# Designing a nanobody for the Tyr32 face of a PqqD family chaperone

Tyr32 was the only aromatic side chain in the site on this target, a PqqD family peptide modification chaperone from Sphingomonadales. It sat on a surface of strands beside the nonpolar Val14, Val18, Val23 and Leu25, with charged Arg16 and Glu21 nearby. All structures and outcomes described here were computed by a structural model and remain unverified by measurement.

Target sequence: MDKNAKVETSDDVVSRSVGGEAVLLNLSSGTYFGLNEVGSAIWELLDKQSLNLAGICDQIEEEFDVTRDQLESDVAALVEKLLENDLLITSSDA

Starting nanobody: EVQLVESGGGVVQPGGSLRLSCVASRITYPLLLVAWYRQTPGNQRDWLATIFLDGGTEYADSVKGRFTVSRDNAKNTVYLQMNSLRPEDTALYYCRDQENDYWGQGTLVTVSS

Co-folded model of the target and the binder:
Amino acid sequence: MDKNAKVETSDDVVSRSVGGEAVLLNLSSGTYFGLNEVGSAIWELLDKQSLNLAGICDQIEEEFDVTRDQLESDVAALVEKLLENDLLITSSDA
Amino acid sequence: EVQLVESGGGVVQPGGSLRLSCVASRITYPLLLVAWYRQTPGNQRDWLATIFLDGGTEYADSVKGRFTVSRDNAKNTVYLQMNSLRPEDTALYYCRDQENDYWGQGTLVTVSS
């Protein structure tokens, strides 16, 4: 994926809070993805706007006690998995 | 480790109805997500529906309005009610613990006159 590209949530995905966990389900494929607290915050952010990886990290870093290096690694890994599962899409204004 | 067993498959005429059951055993807690899939020979398993622990449901467009998933947490059982069945619904039907990726063995549904 283009690391400077912005990402946003797919229209095919529903999210729910179930049993104290946040869950994503792609309605086209039935793909399930569970989110932890940080992942839920990232998802909620992207549901409101498209951002690139650096933009996501900038906003999440203020909210959680994590080093920037760790956050960048975790965000990149999460975004890649969400794109692979058709839960995120790349924005056309990259 | 969960064990999932489907039942209720059989032969039914077009337009008929059938109810499948999926019993989860060897666990002391209800499953967070249970999904139904079906498979024809030589094809991938197709997702049909998911039921969440809180009773919320989601359906694939191909079955929405005809199939209904429900759960009885006291029996640790999930049901798939299939109405207005068509020959193309003929398949092996599986339930799946979607969170932990455990599958049942499947129950065969044949829709034929």

Numbering runs sequentially along each chain and follows no antibody scheme. Each round altered the template, meaning the best design so far.

## The loops around target Val18 and Tyr32

Round 1 made L32F in CDR1, where binder Leu32 rested against target Val18. The predicted outcome was a loss of binding. The variant had no reliable placement on the target, so the contacts offered no explanation.

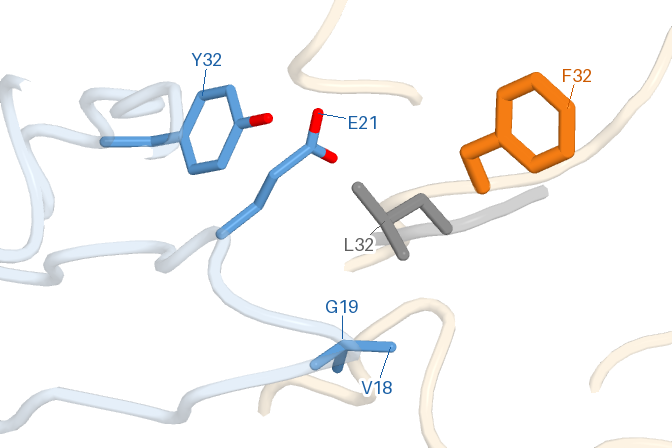
L32F near target Val18, Glu21 and Tyr32, with the old side chain gray, the new one orange and target residues blue. In every panel, a dashed line is a polar contact in that particular model; some don't hold up in repeat predictions, and the text doesn't count them.

Round 2 paired G56D with Q98L. Binder Gly56, in CDR2, grazed target Arg16, while Gln98, in CDR3, hydrogen-bonded to the backbone of target Gly30 and lay against Tyr32. Where these replacements were made, modelled affinity slipped, and the binding arrangement became uncertain. Leucine's side chain cannot hydrogen-bond, a possible cause, though Asp56 could have contributed.

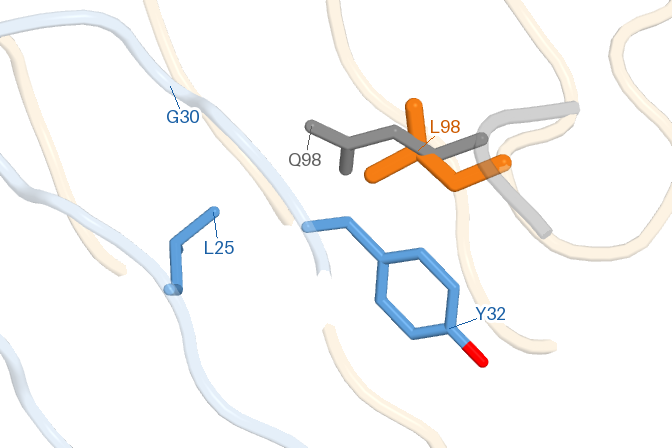
Q98L overlaid on the template's pose, with target Leu25, Gly30 and Tyr32.

Round 3 combined L33Y and T57K. Binder Leu33 touched target Val23 and Tyr32; Thr57 had no lasting contact. As far as predicted binding went, the pair was detrimental. No dependable complex emerged to show which replacement mattered.

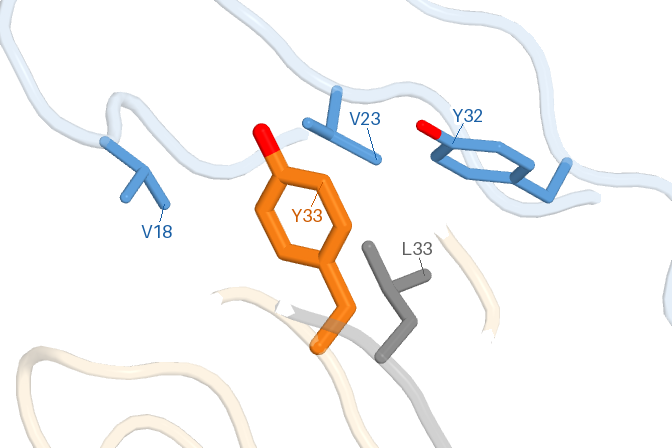
L33Y beside target Val18, Val23 and Tyr32.

Round 4 tried L33V alone, shortening the side chain that met target Val23 and Tyr32. For this variant, binding was expected to be weaker than the template's. Its position was unresolved, but valine may have left a gap that its neighbours could not fill.

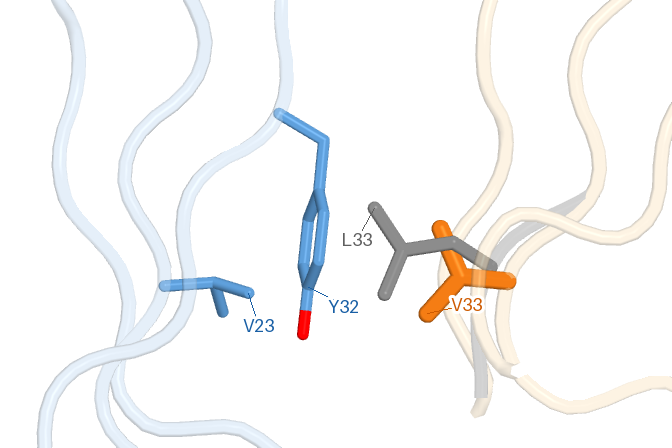
L33V superimposed on the template's pose, with target Val23 and Tyr32.

Round 5 joined T57I, at a position without steady contact, to Q98L, at the glutamine bonded to target Gly30. The computed result was reduced binding, with no settled orientation. Removal of the hydrogen bond was again a suspect.

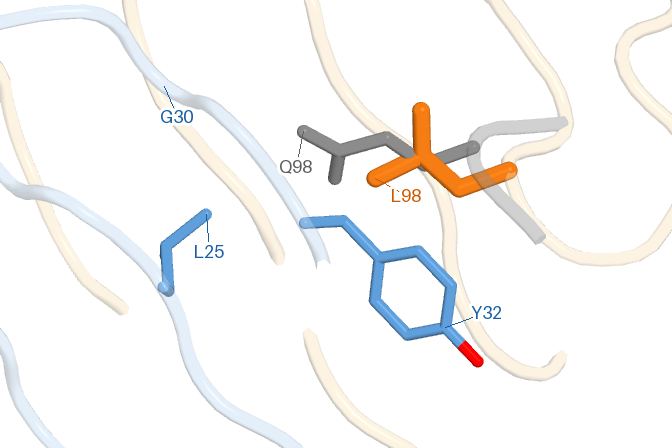
Q98L placed on the template's pose, near target Leu25, Gly30 and Tyr32.

Round 6 introduced L33P and D54Q. Binder Leu33 lay on target Val23 and Tyr32, and Asp54 brushed Ser17 and Val18. With both in place, predicted affinity fell, and no trustworthy contacts could be read. Proline's backbone constraint or the removed charge might have been responsible.

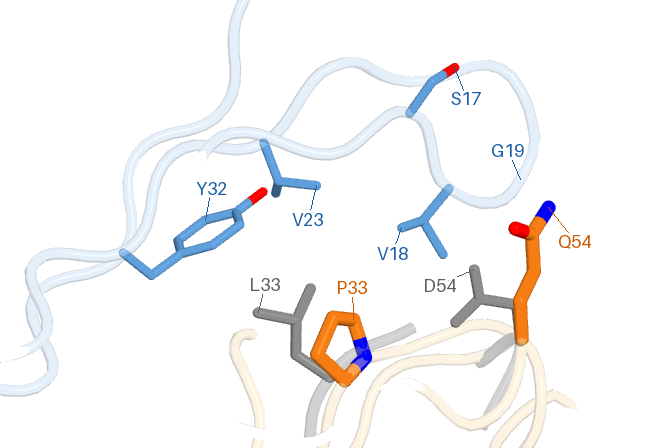
L33P and D54Q overlaid on the template's pose, with target Ser17, Val18, Val23 and Tyr32.

Round 7 made L32Y and Q98I, replacing the leucine on target Val18 and the glutamine on Gly30 and Tyr32. In the model, the combination was harmful to binding and left the docking uncertain. Isoleucine also lacks glutamine's amide, but its effect was not isolated.

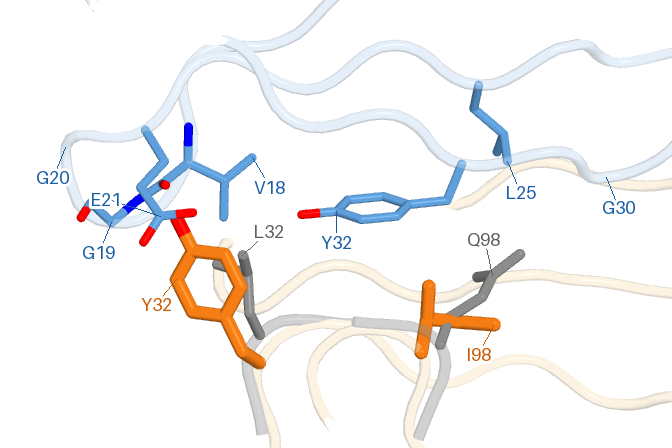
L32Y and Q98I laid onto the template's pose, with target Val18, Glu21, Gly30 and Tyr32.

## Around target Arg16 and Glu21

Round 8 tested G56W at the glycine that skimmed target Arg16. Binding was expected to be on par with the template's. Tryptophan settled against Arg16, but this contact alone apparently added little, and the replacement was not kept.

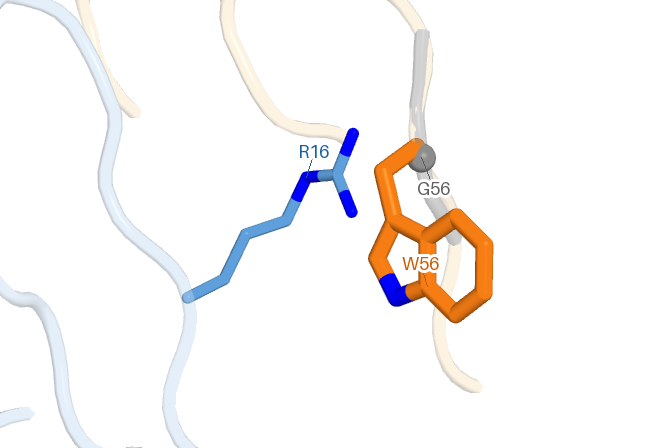
G56W beside target Arg16.

Round 9 coupled G56M, near target Arg16, with E99M. Binder Glu99, in CDR3, touched target Tyr32 and sat close to the like charge of Glu21. The predicted outcome was a loss of binding, without a credible placement. Removing the like charge was evidently insufficient in this pairing.

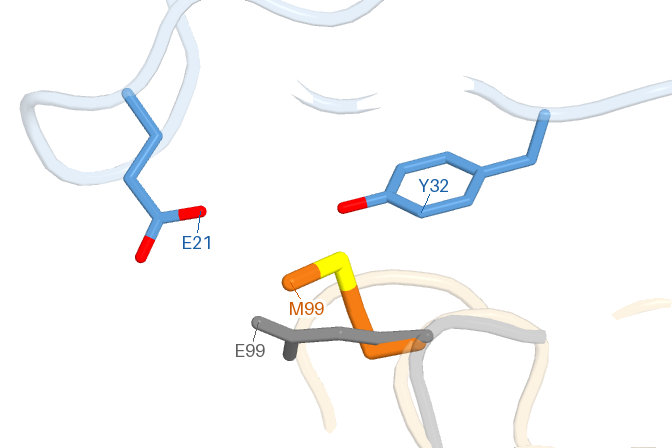
E99M overlaid on the template's pose, with target Glu21 and Tyr32.

Round 10 made P30I and L33G. Binder Pro30 had no consistent contact, whereas Leu33 met target Val23 and Tyr32. Here modelled affinity declined, and the complex was poorly defined. Both replacements could have loosened CDR1, and glycine offered no side chain for packing.

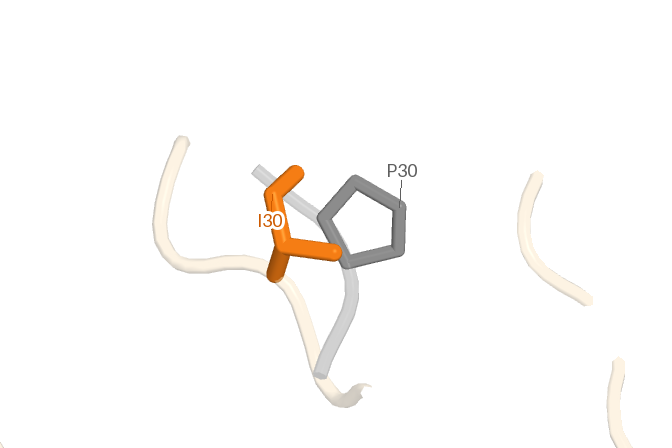
P30I laid onto the template's pose, with no target residue close enough to be drawn.

Round 11 brought together G56A, at the edge of target Arg16, and E99R, at the glutamate near target Glu21 and Tyr32. For predicted binding, the pair was beneficial, and it became the template. Binder Arg99 formed a salt bridge with Glu21 and still touched Tyr32. Ala56 rested on Arg16, while binder Phe52 lost contact with Val23. Turning repulsion into attraction was a plausible explanation, although neither replacement was tested alone.

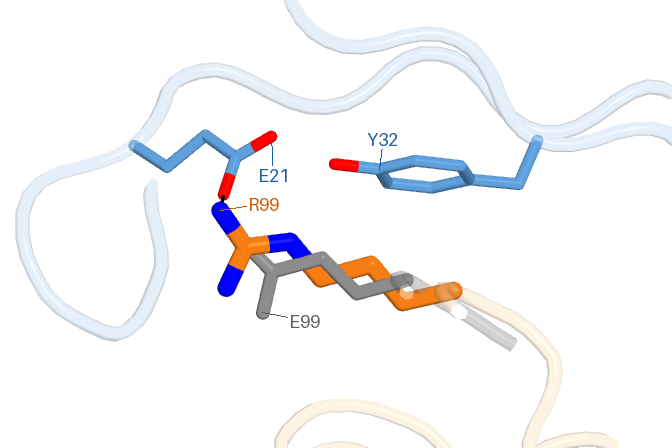
E99R with target Glu21 and Tyr32.

Round 12 made A56W, enlarging the alanine that lay on target Arg16. The variant was expected to bind about as well as the template, which stayed unchanged. Tryptophan again met only Arg16, and binder Phe52 regained Val23, seemingly for little net benefit.

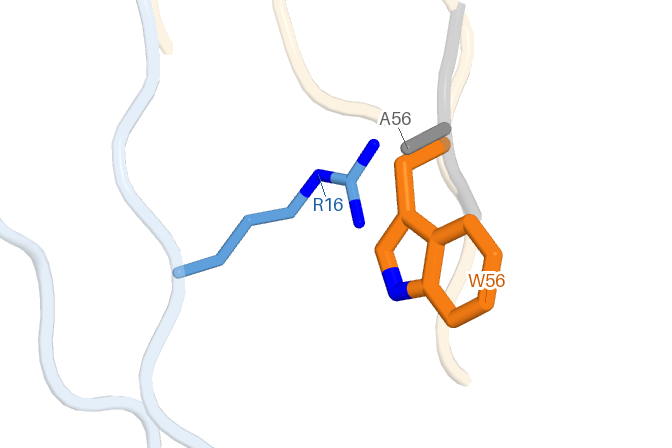
A56W next to target Arg16.

## CDR1 and CDR2 across the target's strands

Round 13 combined L32F and L33V. In this template, binder Leu32 touched target Val18 and Glu21, and Leu33 touched Val23 and Tyr32. The predicted outcome was a gain in binding, and both were carried forward. Binder Phe32 now spread across Val18, Glu21, Val23 and Tyr32, while Val33 retained only Tyr32. Binder Phe52 reached Val23 and Tyr32, and the salt bridge to target Arg16 passed from binder Asp54 to Glu58.

Each replacement had fared worse alone, suggesting that valine made room for a ring that covered the surface it vacated. Those single tests preceded Ala56 and Arg99, however, so the changed background may also have mattered.

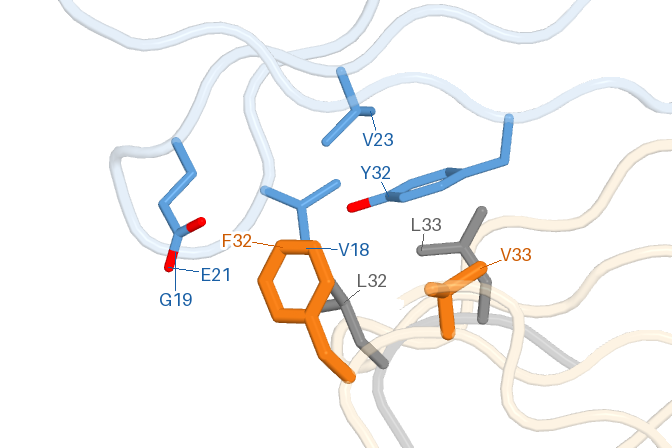
L32F and L33V with target Val18, Glu21, Val23 and Tyr32.

Round 14 tried D54N at the aspartate lightly touching target Ser17 and Val18. Where this replacement was made, predicted affinity dropped sharply, and no reliable arrangement was found. Such light contacts did not explain so large a loss; aspartate may have supported the loop's shape or the local charge balance.

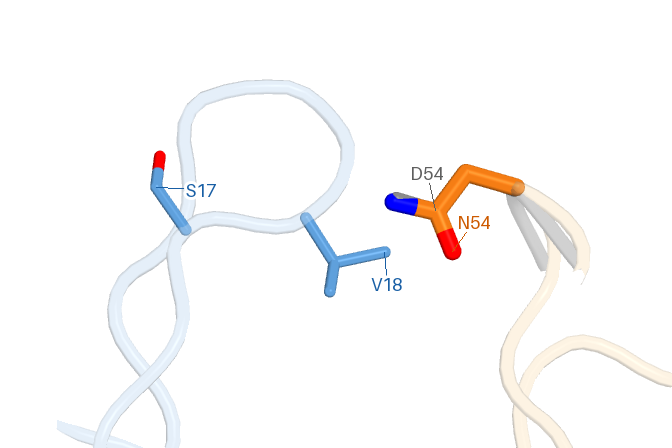
D54N overlaid on the template's pose, with target Ser17 and Val18.

Round 15 returned to A56W, with binder Ala56 now only grazing target Arg16. As far as modelled binding went, the replacement was beneficial, and it joined the template. Trp56 lay across target Val14, Arg16, Val18 and Val23, although binder Phe52 lost its Arg16 contact and Glu58 its salt bridge. The revised CDR1 had probably shifted the fit enough for the indole to cover nonpolar surface it had previously missed.

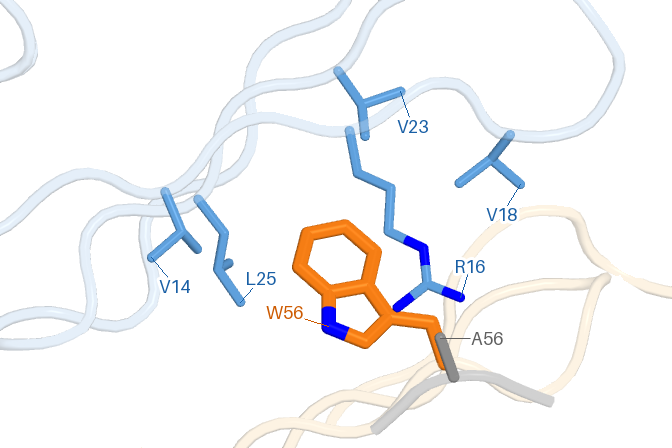
A56W with target Val14, Arg16, Val18, Val23 and Leu25.

Round 16 paired T50E and D54E. Binder Thr50 brushed target Leu25 and Gly30, and Asp54 rested on Val18. Binding was expected to be far weaker than the template's. Glu54 kept Val18 and formed a salt bridge with Arg16, but Glu50 lay against Leu25, and binder Gln98 lost contact with target Tyr32. A carboxylate against leucine was probably costly, though the longer side chain at 54 may have shared the blame.

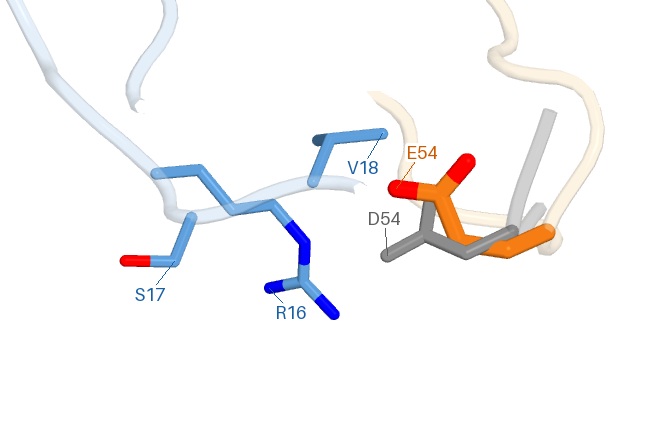
D54E with target Arg16, Ser17 and Val18.

## The complete interface

The best design came from round 15 and differed from the start by L32F, L33V, G56W and E99R. Its predicted binding was far better than the starting nanobody's, and confidence in its modelled interface was moderate.

Final nanobody: EVQLVESGGGVVQPGGSLRLSCVASRITYPLFVVAWYRQTPGNQRDWLATIFLDGWTEYADSVKGRFTVSRDNAKNTVYLQMNSLRPEDTALYYCRDQRNDYWGQGTLVTVSS

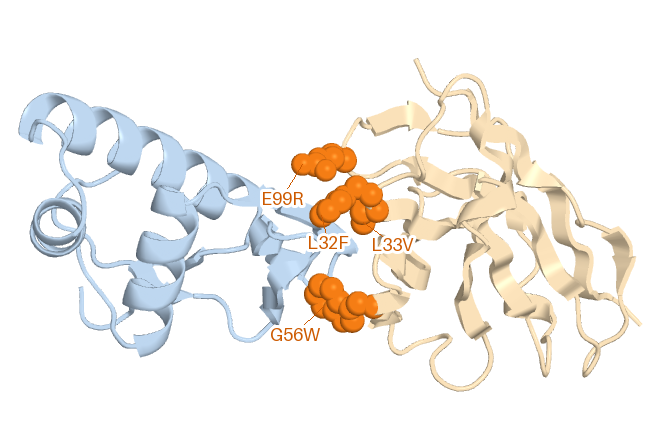
The final complex, with the target pale blue, the binder pale orange and side chains that differ from the start as orange spheres.

The predictions favored aromatic cover for the target's strands. Binder Phe32 and Phe52 shared target Val18, Val23 and Tyr32, with the smaller Val33 alongside. Trp56 extended that cover to Val14 and Arg16, but helped only once CDR1 had changed. Binder Trp47 lay on target Leu27, Ser29 and Gly30, and Glu58 on Leu25 and Leu27, though neither position was varied.

Among polar residues, the predictions favored a positive side chain at binder position 99 opposite target Glu21, a hydrogen-bonding glutamine at 98 for the Gly30 backbone, and aspartate at 54. They argued against asparagine at 54 and against making only one of the two CDR1 replacements. More tentatively, since these came in pairs, they discouraged aliphatic residues at 98 and a charge at 50 against target Leu25.